# Mutating a nanobody against a bacterial phospholipase/carboxylesterase/thioesterase domain-containing protein

The nanobody covers a surface made mostly of loops, with short stretches of helix alongside. This part of the target, a bacterial phospholipase/carboxylesterase/thioesterase domain-containing protein, offers nonpolar side chains and exposed backbone. All structures and binding effects described here are computed predictions, not measurements.

Target sequence: MSKIVNGASLQPRSGNAPKKIVLLLHGFGSSGTDMISLAPQWQEALPDTLFLAPHAPQRCSMMGAGYQWWGLSGFAPSALAAGAASAAPAIDAFIDRKLAQYELTEADLALVGFSQGTMMALHVGLRRPRAVAAIVGYSGMLAGTLGLAHDASPKPPVLLVHGTADPVVPIAALHMSESDLKRLGVDVTTHVSYGVGHSVDPVGLRLGRDFIAEAFARLS

Starting nanobody: QVQLVETGGGLVQPGGSLKLSCAASGSISNLFSMGWYRQAPGKQRELVATMYSDGSIYSEDSVKGRFTISRDNAKNTVYLQMNSLKPEDTAVYYCNAVIKRRRFVDYWGQGTQVTVSS

The predicted pose of the binder on its target:
């Protein structure tokens, strides 16, 4: 069983014990060290927040020096669902440990993903025993809906941001994910970044920051 | 480096057909996807169809049923069969390949013009 053992973090700017956690889930072949670079840009708006960017438990390649949640080879629906399900227990255990360590609940937690990490943020966040404060997904998609139901599943607010020129995850994946989330009764907001590839543009980064800050303020 | 060479573009009447071909060469181990994008004058480049290494396909809705993507893995070549062509299909068609390295790296061909006109 794979475990999350390493990663990067950024302590609350306030110097106080964390009142909120943002969990940052990196993409295929990347790392928590890469993903944590988003956090300094968000700290001014989120001064009591602990930012956590774990490395995924699988190594991507000896030559690549990166990490992966599972071996991503395309977007066949059954393969995405199986991959996300296989990786979820490690993330769930990590969340449980961190919430317990800081005496926080899902209402104090936001999930942020990029690419494969968005698949994990959506998979895990929609299946927590209580709703997380928010999910922000960059350049990714929903990896199946097995076990989710309109009447029974937690319904955190979701922001999805996607570039129209993304050659890795086609923009159609955003629209399919939005449709599925709406069918499940999830409050989903989308932002289409015109001309942007497989990346996060400055507007998309700001929208994610503001979405989380608003969600934490509403639940306080 | 990866090189992508498109062929098969041209001028065709509405309702006609064309078959585009794109051959990939160079450092192509760990190929994640190959596909076709198009760019009409004054518009952004948009996905037409792409095929991933697991065999899954994404296609734009406006071309479903008319365009078919296929691949010959032995030749590292992707094809786009375009049937029932319409004037709105007029664009430069670009081949795209995505390779898995430390991160995803994408490569583009020079493009081939498709013109659908009477």
């Amino acid at each position: 069983m794979s475990k999350i053992v390493n990663g990067a973090s950024l302590q609350p700017r306030s110097g106080n014990a964390p009142k909120k956690i943002v969990l940052l889930l990196h993409g295929f072949g990347s790392s928590g060290t890469d993903m944590i670079s988003l956090a300094p840009q968000w700290q001014e708006a989120l001064p009591d927040t602990l930012f956590l960017a774990p490395h995924a438990p699988q190594r991507c390649s000896m030559m690549g020096a990166g990490y992966q949640w599972w071996g991503l080879s395309g977007f066949a629906p059954s393969a995405l669902a199986a991959g996300a399900a296989s990786a979820a227990p490690a993330i769930d255990a990590f969340i449980d440990r961190k919430l317990a360590q800081y005496e926080l609940t899902e209402a104090d937690l936001a999930l942020v993903g990029f690419s494969q990490g968005t698949m994990m943020a959506l998979h895990v966040g929609l299946r927590r025993p209580r709703a997380v404060a928010a999910i922000v997904g960059y350049s990714g998609m929903l990896a199946g809906t097995l076990g989710l139901a309109h009447d029974a599943s937690p319904k955190p607010p979701v922001l999805l941001v996607h570039g129209t020129a993304d050659p890795v995850v086609p923009i159609a994946a955003l629209h399919m994910s939005e449709s599925d989330l709406k069918r499940l009764g999830v409050d989903v907001t989308t932002h289409v970044s015109y001309g942007v590839g497989h990346s996060v543009d400055p507007v998309g980064l700001r929208l994610g920051r503001d979405f989380i800050a608003e969600a934490f303020a509403r639940l306080s | 480096q990866v090189q992508l060479v498109e062929t098969g573009g041209g001028l065709v009447q509405p309702g006609g057909s064309l078959k585009l071909s794109c051959a990939a060469s160079g450092s192509i181990s760990n190929l994640f996807s190959m596909g076709w994008y198009r760019q009409a004058p004054g518009k952004q480049r948009e996905l037409v169809a792409t095929m991933y290494s697991d065999g899954s396909i994404y296609s734009e809705d406006s071309v479903k049923g008319r365009f078919t993507i296929s691949r010959d893995n032995a030749k590292n070549t992707v094809y786009l069969q375009m049937n029932s062509l319409k004037p709105e299909d007029t664009a430069v068609y670009y081949c795209n390949a995505v390779i898995k390295r430390r991160r995803f790296v994408d490569y583009w061909g020079q493009g081939t013009q498709v013109t659908v006109s009477s």

Residues are numbered sequentially along each chain, without an antibody numbering scheme. At the start, the binder's CDR1 and CDR2 meet the target's L72–A76 loop. Binder CDR2, CDR3 and framework residues surround the target's P167, V168 and P170, and CDR3 also reaches target F28 and D34. Every mutation is in the binder, and each mutant is built on and compared with the running best, initially the starting design.

## D54N/S56F

This CDR2 mutant is predicted to be very harmful. Binder D54 and S56 both hydrogen-bond to the backbone of target F75 and A76, and D54 also lies against S73 and G74. The mutant cannot be placed reliably, so its contacts are unknown. Losing a charge and swapping a small hydroxyl for a ring could each disturb this close polar fit.

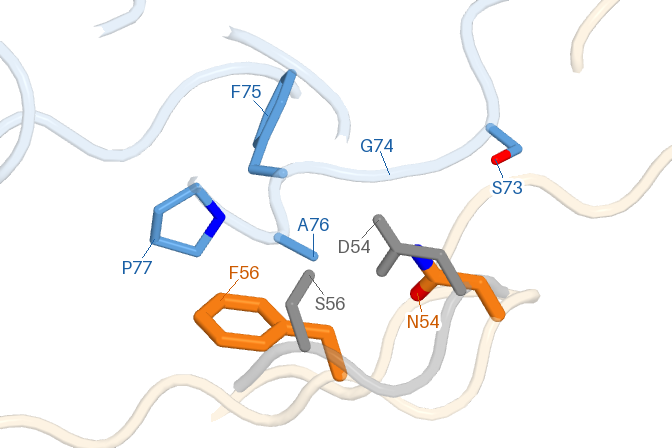
D54N/S56F beside target S73–P77, with old side chains in gray, new ones in orange and target residues in blue. Dashes in these pictures mark polar contacts in a single prediction; the description keeps to bonds found in a majority of the models.

## Y52L/F104N

Together, Y52L and F104N are predicted to be strongly harmful. In CDR2, binder Y52 rests against target G74, F75 and P170 and hydrogen-bonds to the V168 backbone. In CDR3, F104 covers target F28 and V168. No dependable complex emerges, perhaps because both aromatic rings leave nonpolar patches at once.

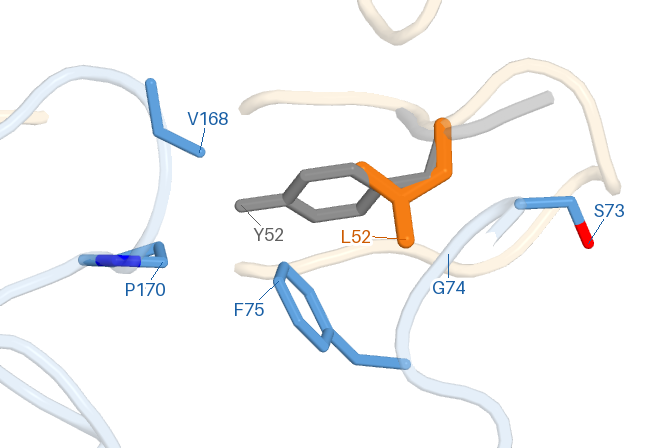
Y52L, overlaid on the earlier pose, near target F75, V168 and P170.

## Y52F/S53F

Y52F/S53F is predicted to be helpful and becomes the running best. Binder F52 keeps the ring contacts with target G74, F75 and P170 while giving up the hydrogen bond to V168. F53 leans on target S73, replacing the serine's hydrogen bonds there. Elsewhere, binder R102 gains a salt bridge to target D34, and F104 reaches L72. The tyrosine hydroxyl appears dispensable, though this mutant alone cannot divide the credit.

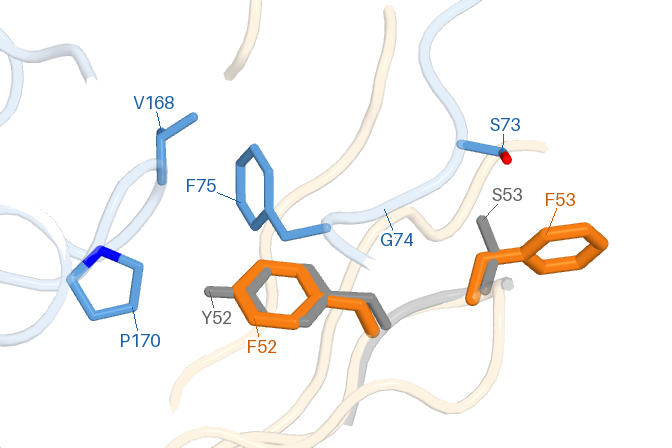
Y52F/S53F with target S73–F75, V168 and P170.

## F53Q/S56I

A very harmful effect is predicted for F53Q/S56I, which yields no reliable pose. Before the change, binder F53 contacts target S73, while S56 lies against F75 and A76 and hydrogen-bonds to the F75 backbone. Branched isoleucine cannot offer that bond and needs more room. Both bulky replacements of S56 accompany large losses, although neither is tested alone.

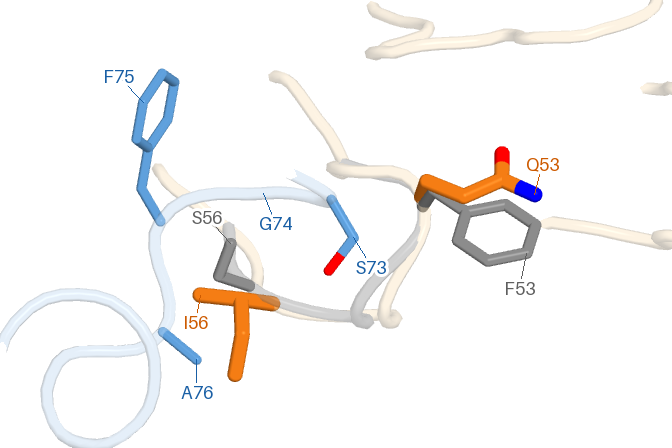
F53Q/S56I, overlaid on the earlier pose, beside target S73–A76.

## S33D

S33D, in CDR1, is predicted to be severely harmful. Binder S33 only grazes target P167, yet the mutant has no trustworthy placement. The old contact does not explain so large an effect. One possibility is that the space suits only a small residue, and a carboxylate there also loses the water it needs.

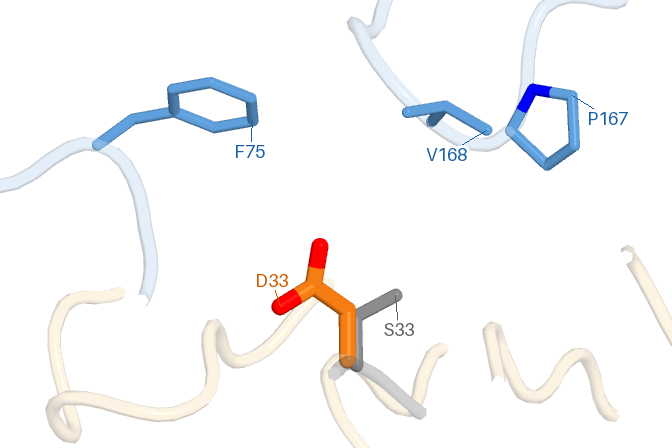
S33D, overlaid on the earlier pose, near target F75, P167 and V168.

## N30Y/F104L

This pair is predicted to be harmful. Binder N30, in CDR1, rests on target M62, whereas Y30 merely brushes S73. L104 keeps target F28 and V168 but no longer reaches L72. Binder S56 loses its packing with target F75 and A76, and V98 with P167. New contacts from binder T50 to target P170 and from R103 to G29 apparently do not compensate.

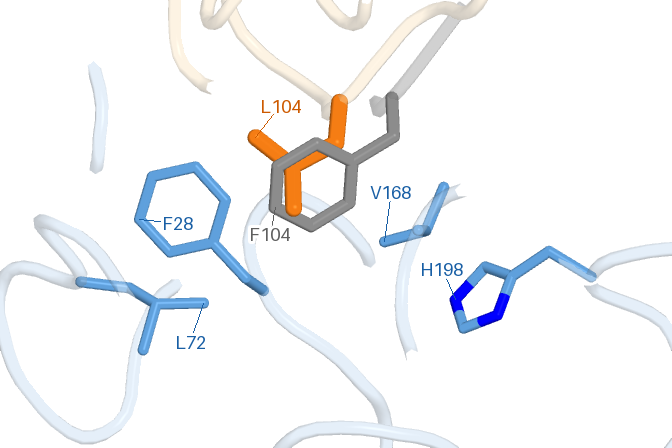
F104L among target F28, L72, V168 and H198.

## V98E

On its own, V98E is predicted to be highly harmful. Binder V98, at the base of CDR3, sits against target P167 and V168, and the glutamate version cannot be positioned with confidence. A charge probably fits poorly against these hydrocarbon side chains, and the target's nearby D166 may repel it.

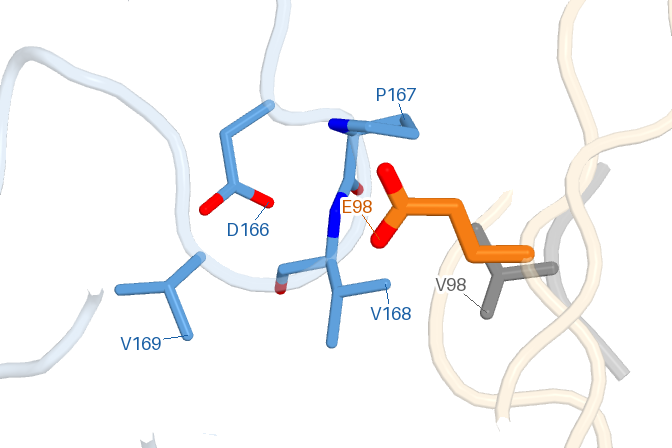
V98E, overlaid on the earlier pose, beside target D166–V169.

## Y58N

The prediction for Y58N is that it is very harmful. Binder Y58, in CDR2, spans target F75, P170, A172, A173 and M176, and of these N58 retains only P170. Binder S56 also loses its packing with target F75, and the R102 salt bridge to target D34 disappears. The large ring seems to join the F75 loop to the neighboring helix, a gap asparagine is too short to cover.

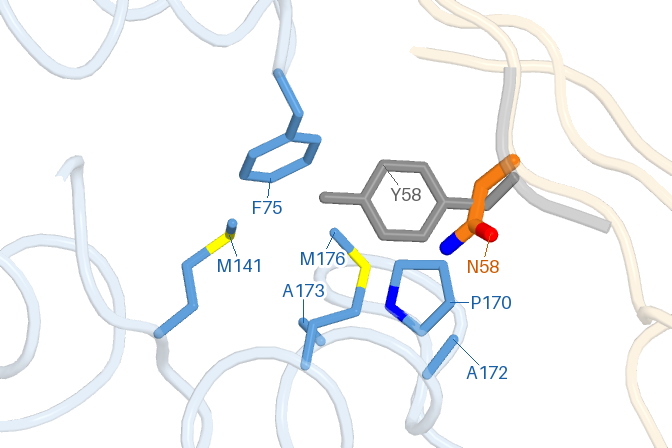
Y58N with target F75, P170, A172, A173 and M176.

## F53S

Restoring serine with F53S is predicted to be harmless, with no clear gain, so F53 stays. Binder S53 hydrogen-bonds to the backbone of target S73 in place of the ring contact. Binder R102 trades its salt bridge with target D34 for contact with G64. This mutant differs from the start only by Y52F, which suggests that Y52F supplies most of the earlier benefit.

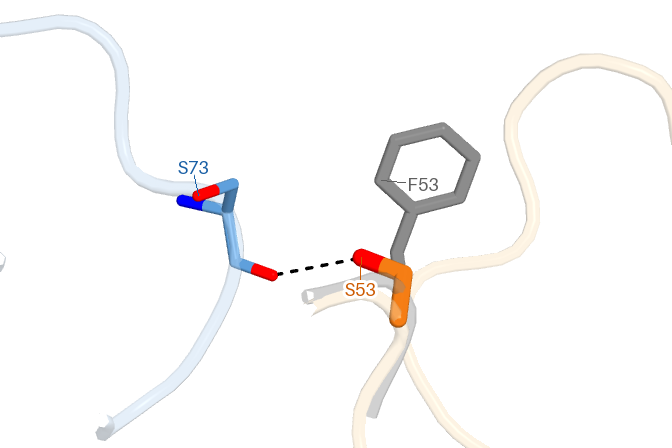
F53S next to target S73.

## R101S

R101S, in CDR3, is predicted to be harmless and leaves the running best unchanged. Binder R101 hardly meets target M63, and S101 is just as marginal against M62. Binder L47 and T50 gain contacts with target I171 and P170, Y58 hydrogen-bonds to the F75 backbone, and the R102 salt bridge is lost. Position 101 appears peripheral.

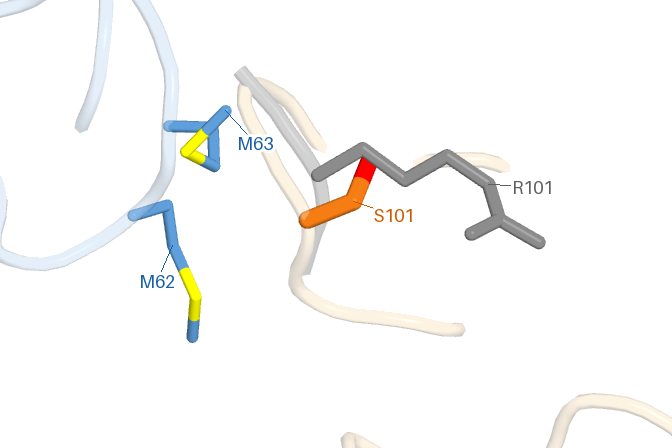
R101S near target M62 and M63.

## F32N/R103N

Combining F32N with R103N is predicted to be strongly harmful, and no credible complex results. Binder F32, in CDR1, lies along target L72–F75, while R103 forms a salt bridge with target D34. Asparagine supplies neither the broad nonpolar face nor the positive charge, so either loss could be responsible.

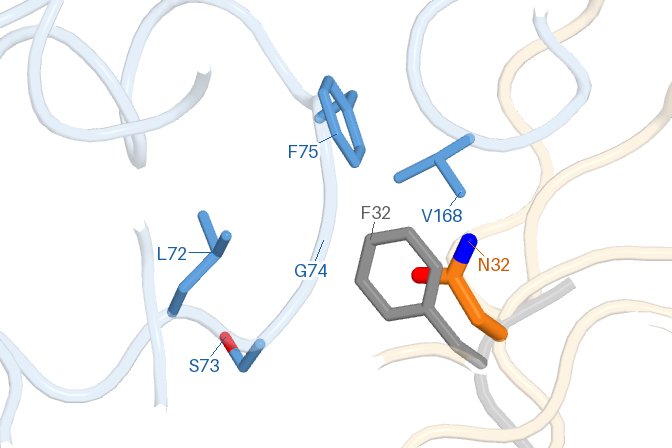
F32N with target L72–F75 and V168.

## S33L/Y58K

S33L/Y58K is predicted to be very harmful, leaving the binder's placement unresolved. Leucine adds bulk where binder S33 just skims target P167. Lysine puts a flexible, charged chain where Y58 covers target F75, P170 and the helix bearing M176. Both positions fare badly in single mutants, so both may contribute here.

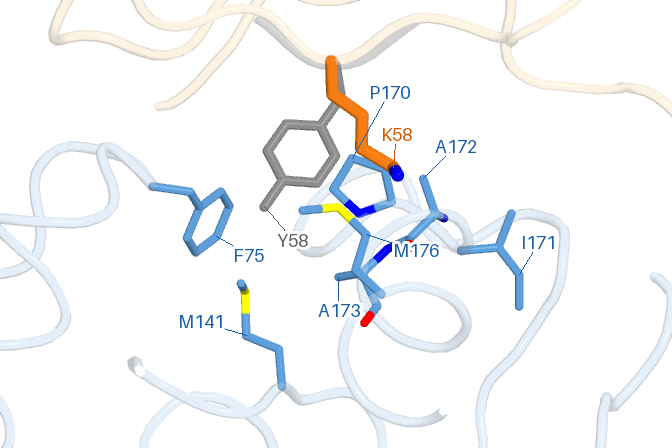
Y58K, overlaid on the earlier pose, near target F75, P170–A173 and M176.

## R101K/F104G

These CDR3 mutations are together predicted to be severely harmful, and the new contacts cannot be assigned. R101K keeps the charge at a binder position that scarcely reaches target M63. F104G removes the ring covering target F28, L72 and V168 and may loosen the loop. Since position 101 tolerates serine, F104G is the likelier cause.

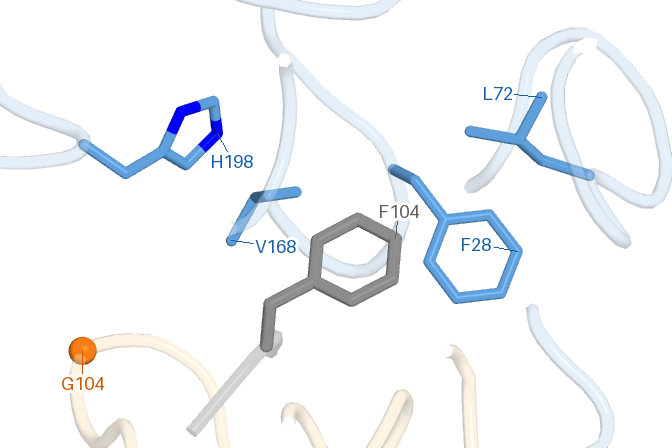
F104G, overlaid on the earlier pose, among target F28, L72, V168 and H198.

## F32W/F104L

The F32W/F104L mutant is predicted to be harmful. Binder W32 keeps target L72 and F75 but loses S73 and G74, while L104 keeps V168 but loses F28 and L72. CDR2 contacts shift too: binder D54 leaves target S73 and F52 leaves G74, although T50, F53 and Y58 gain interactions. F104L recurs in a losing mutant, hinting that leucine is too small, but it is not isolated.

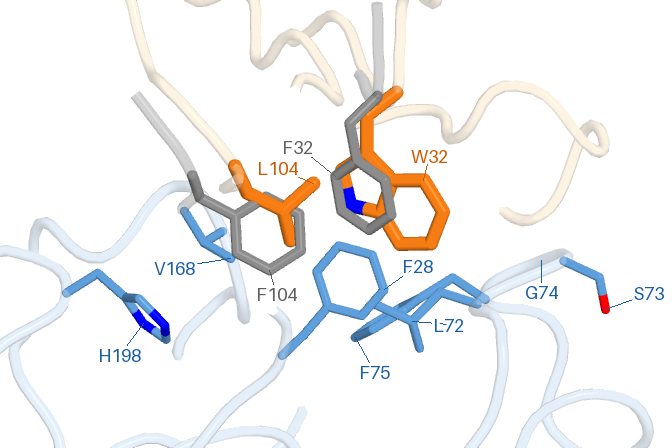
F32W/F104L with target F28, L72–F75 and V168.

## K100M

K100M is predicted to be helpful and is carried forward. Binder K100, in CDR3, contacts target F28 and hydrogen-bonds to the L72 backbone, whereas M100 settles against target M62 and M63. Binder F104 exchanges target L72 for M63, R102 forms a backbone-to-backbone hydrogen bond with M63, and N30 bonds to the M62 backbone. The R102 salt bridge and F32's contact with target S73 are lost. An uncharged, flexible side chain plausibly suits these methionines and helps CDR3 lie against their loop.

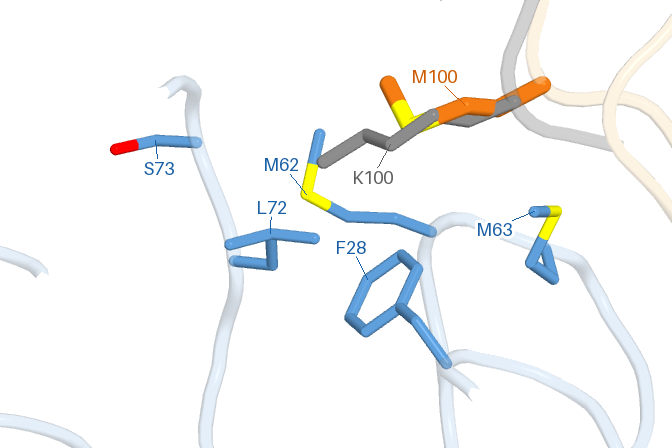
K100M with target F28, M62, M63, L72 and S73.

## F32W/R102G

Predicted to be helpful, F32W/R102G becomes the running best. Binder F32 at this stage contacts target G74 and F75. W32 covers L72, F75 and V168 and hydrogen-bonds to the V168 backbone, which phenylalanine's ring cannot do. G102 preserves the backbone bond to target M63, which needs no side chain.

Binder F53 gains target M62 and G74, and Y58 bonds to the F75 backbone, while N30 loses its bond to M62 and D54 leaves S73. Neither mutation is isolated, and the earlier loss with F32W/F104L suggests that tryptophan's value may depend on its neighbors.

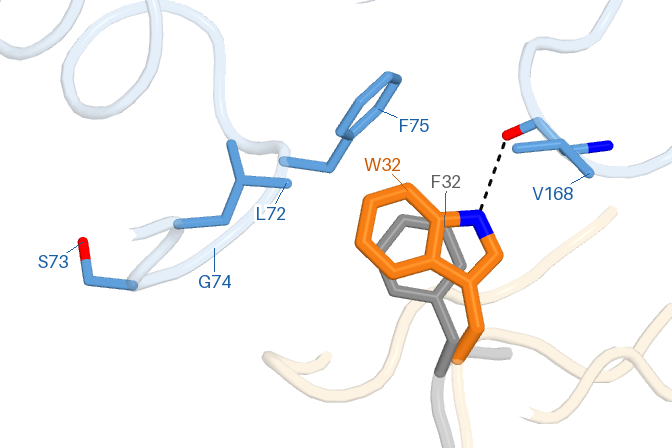
F32W beside target L72–F75 and V168.

## F53L

F53L is predicted to be harmless but no improvement, so phenylalanine is retained. Binder F53 touches target M62, S73 and G74, whereas L53 keeps only S73 and adds a backbone hydrogen bond to it. Binder W32 picks up target S73 and G74, and N30 regains its bond to M62. Binder Y37 and Y58 lose hydrogen bonds, and T50 loses target P170. These exchanges appear to balance.

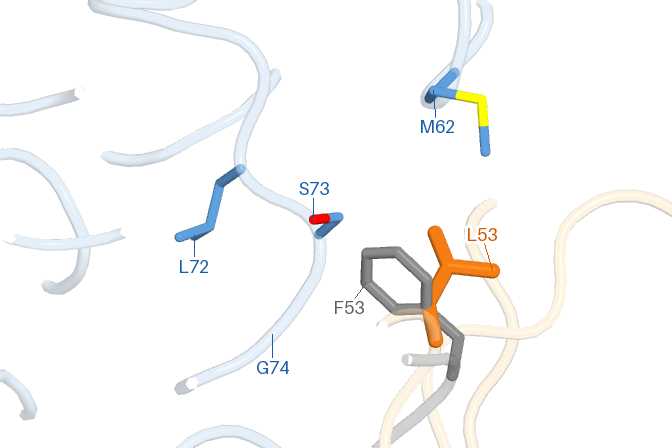
F53L near target M62 and L72–G74.

## The final design

The best design overall carries F32W/Y52F/S53F/K100M/R102G. It is predicted to bind far better than the start, with a confidently modelled interface.

Final nanobody: QVQLVETGGGLVQPGGSLKLSCAASGSISNLWSMGWYRQAPGKQRELVATMFFDGSIYSEDSVKGRFTISRDNAKNTVYLQMNSLKPEDTAVYYCNAVIMRGRFVDYWGQGTQVTVSS

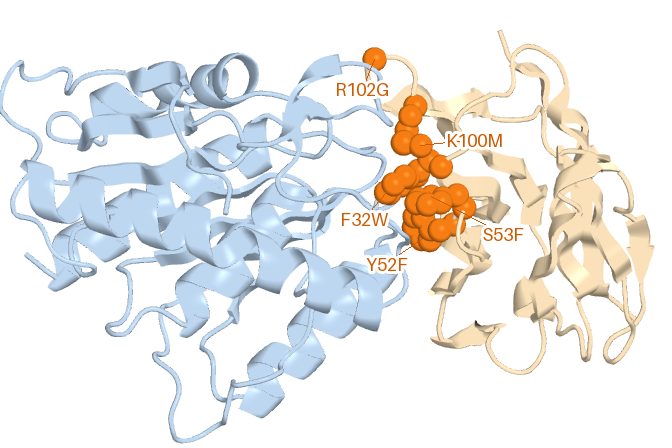
The whole final complex, with the target in pale blue, the binder in pale orange and side chains that differ from the start as orange spheres.

## What this target wants from a binder

The predictions favor aromatic rings around the target's F75, V168 and P170. Binder Y58 has the clearest support, bridging target F75 to the helix bearing M176. At binder position 52, phenylalanine appears preferable to tyrosine. Position 32 seems to need a ring, with tryptophan favored in the company of M100, G102 and F104. Every mutant replacing F104 fares worse, though each carries another mutation.

Nonpolar side chains are also favored at binder V98, against target P167, and at M100, against target M62 and M63. Framework residues Y37, L47 and W108 extend the coverage of target P167 and P170, but their importance is untested.

Near the target's backbone, the predictions favor keeping compact polar residues: binder S33 by target P167, and D54 and S56 by F75 and A76. Binder position 53 accepts serine, leucine or phenylalanine, position 101 accepts serine, and the R102 salt bridge to target D34 appears expendable.

The changes to avoid, on these predictions, are negative charge at binder positions 33 and 98, added bulk at 33 and 56, and smaller or polar replacements for the rings at 32, 52, 58 and 104.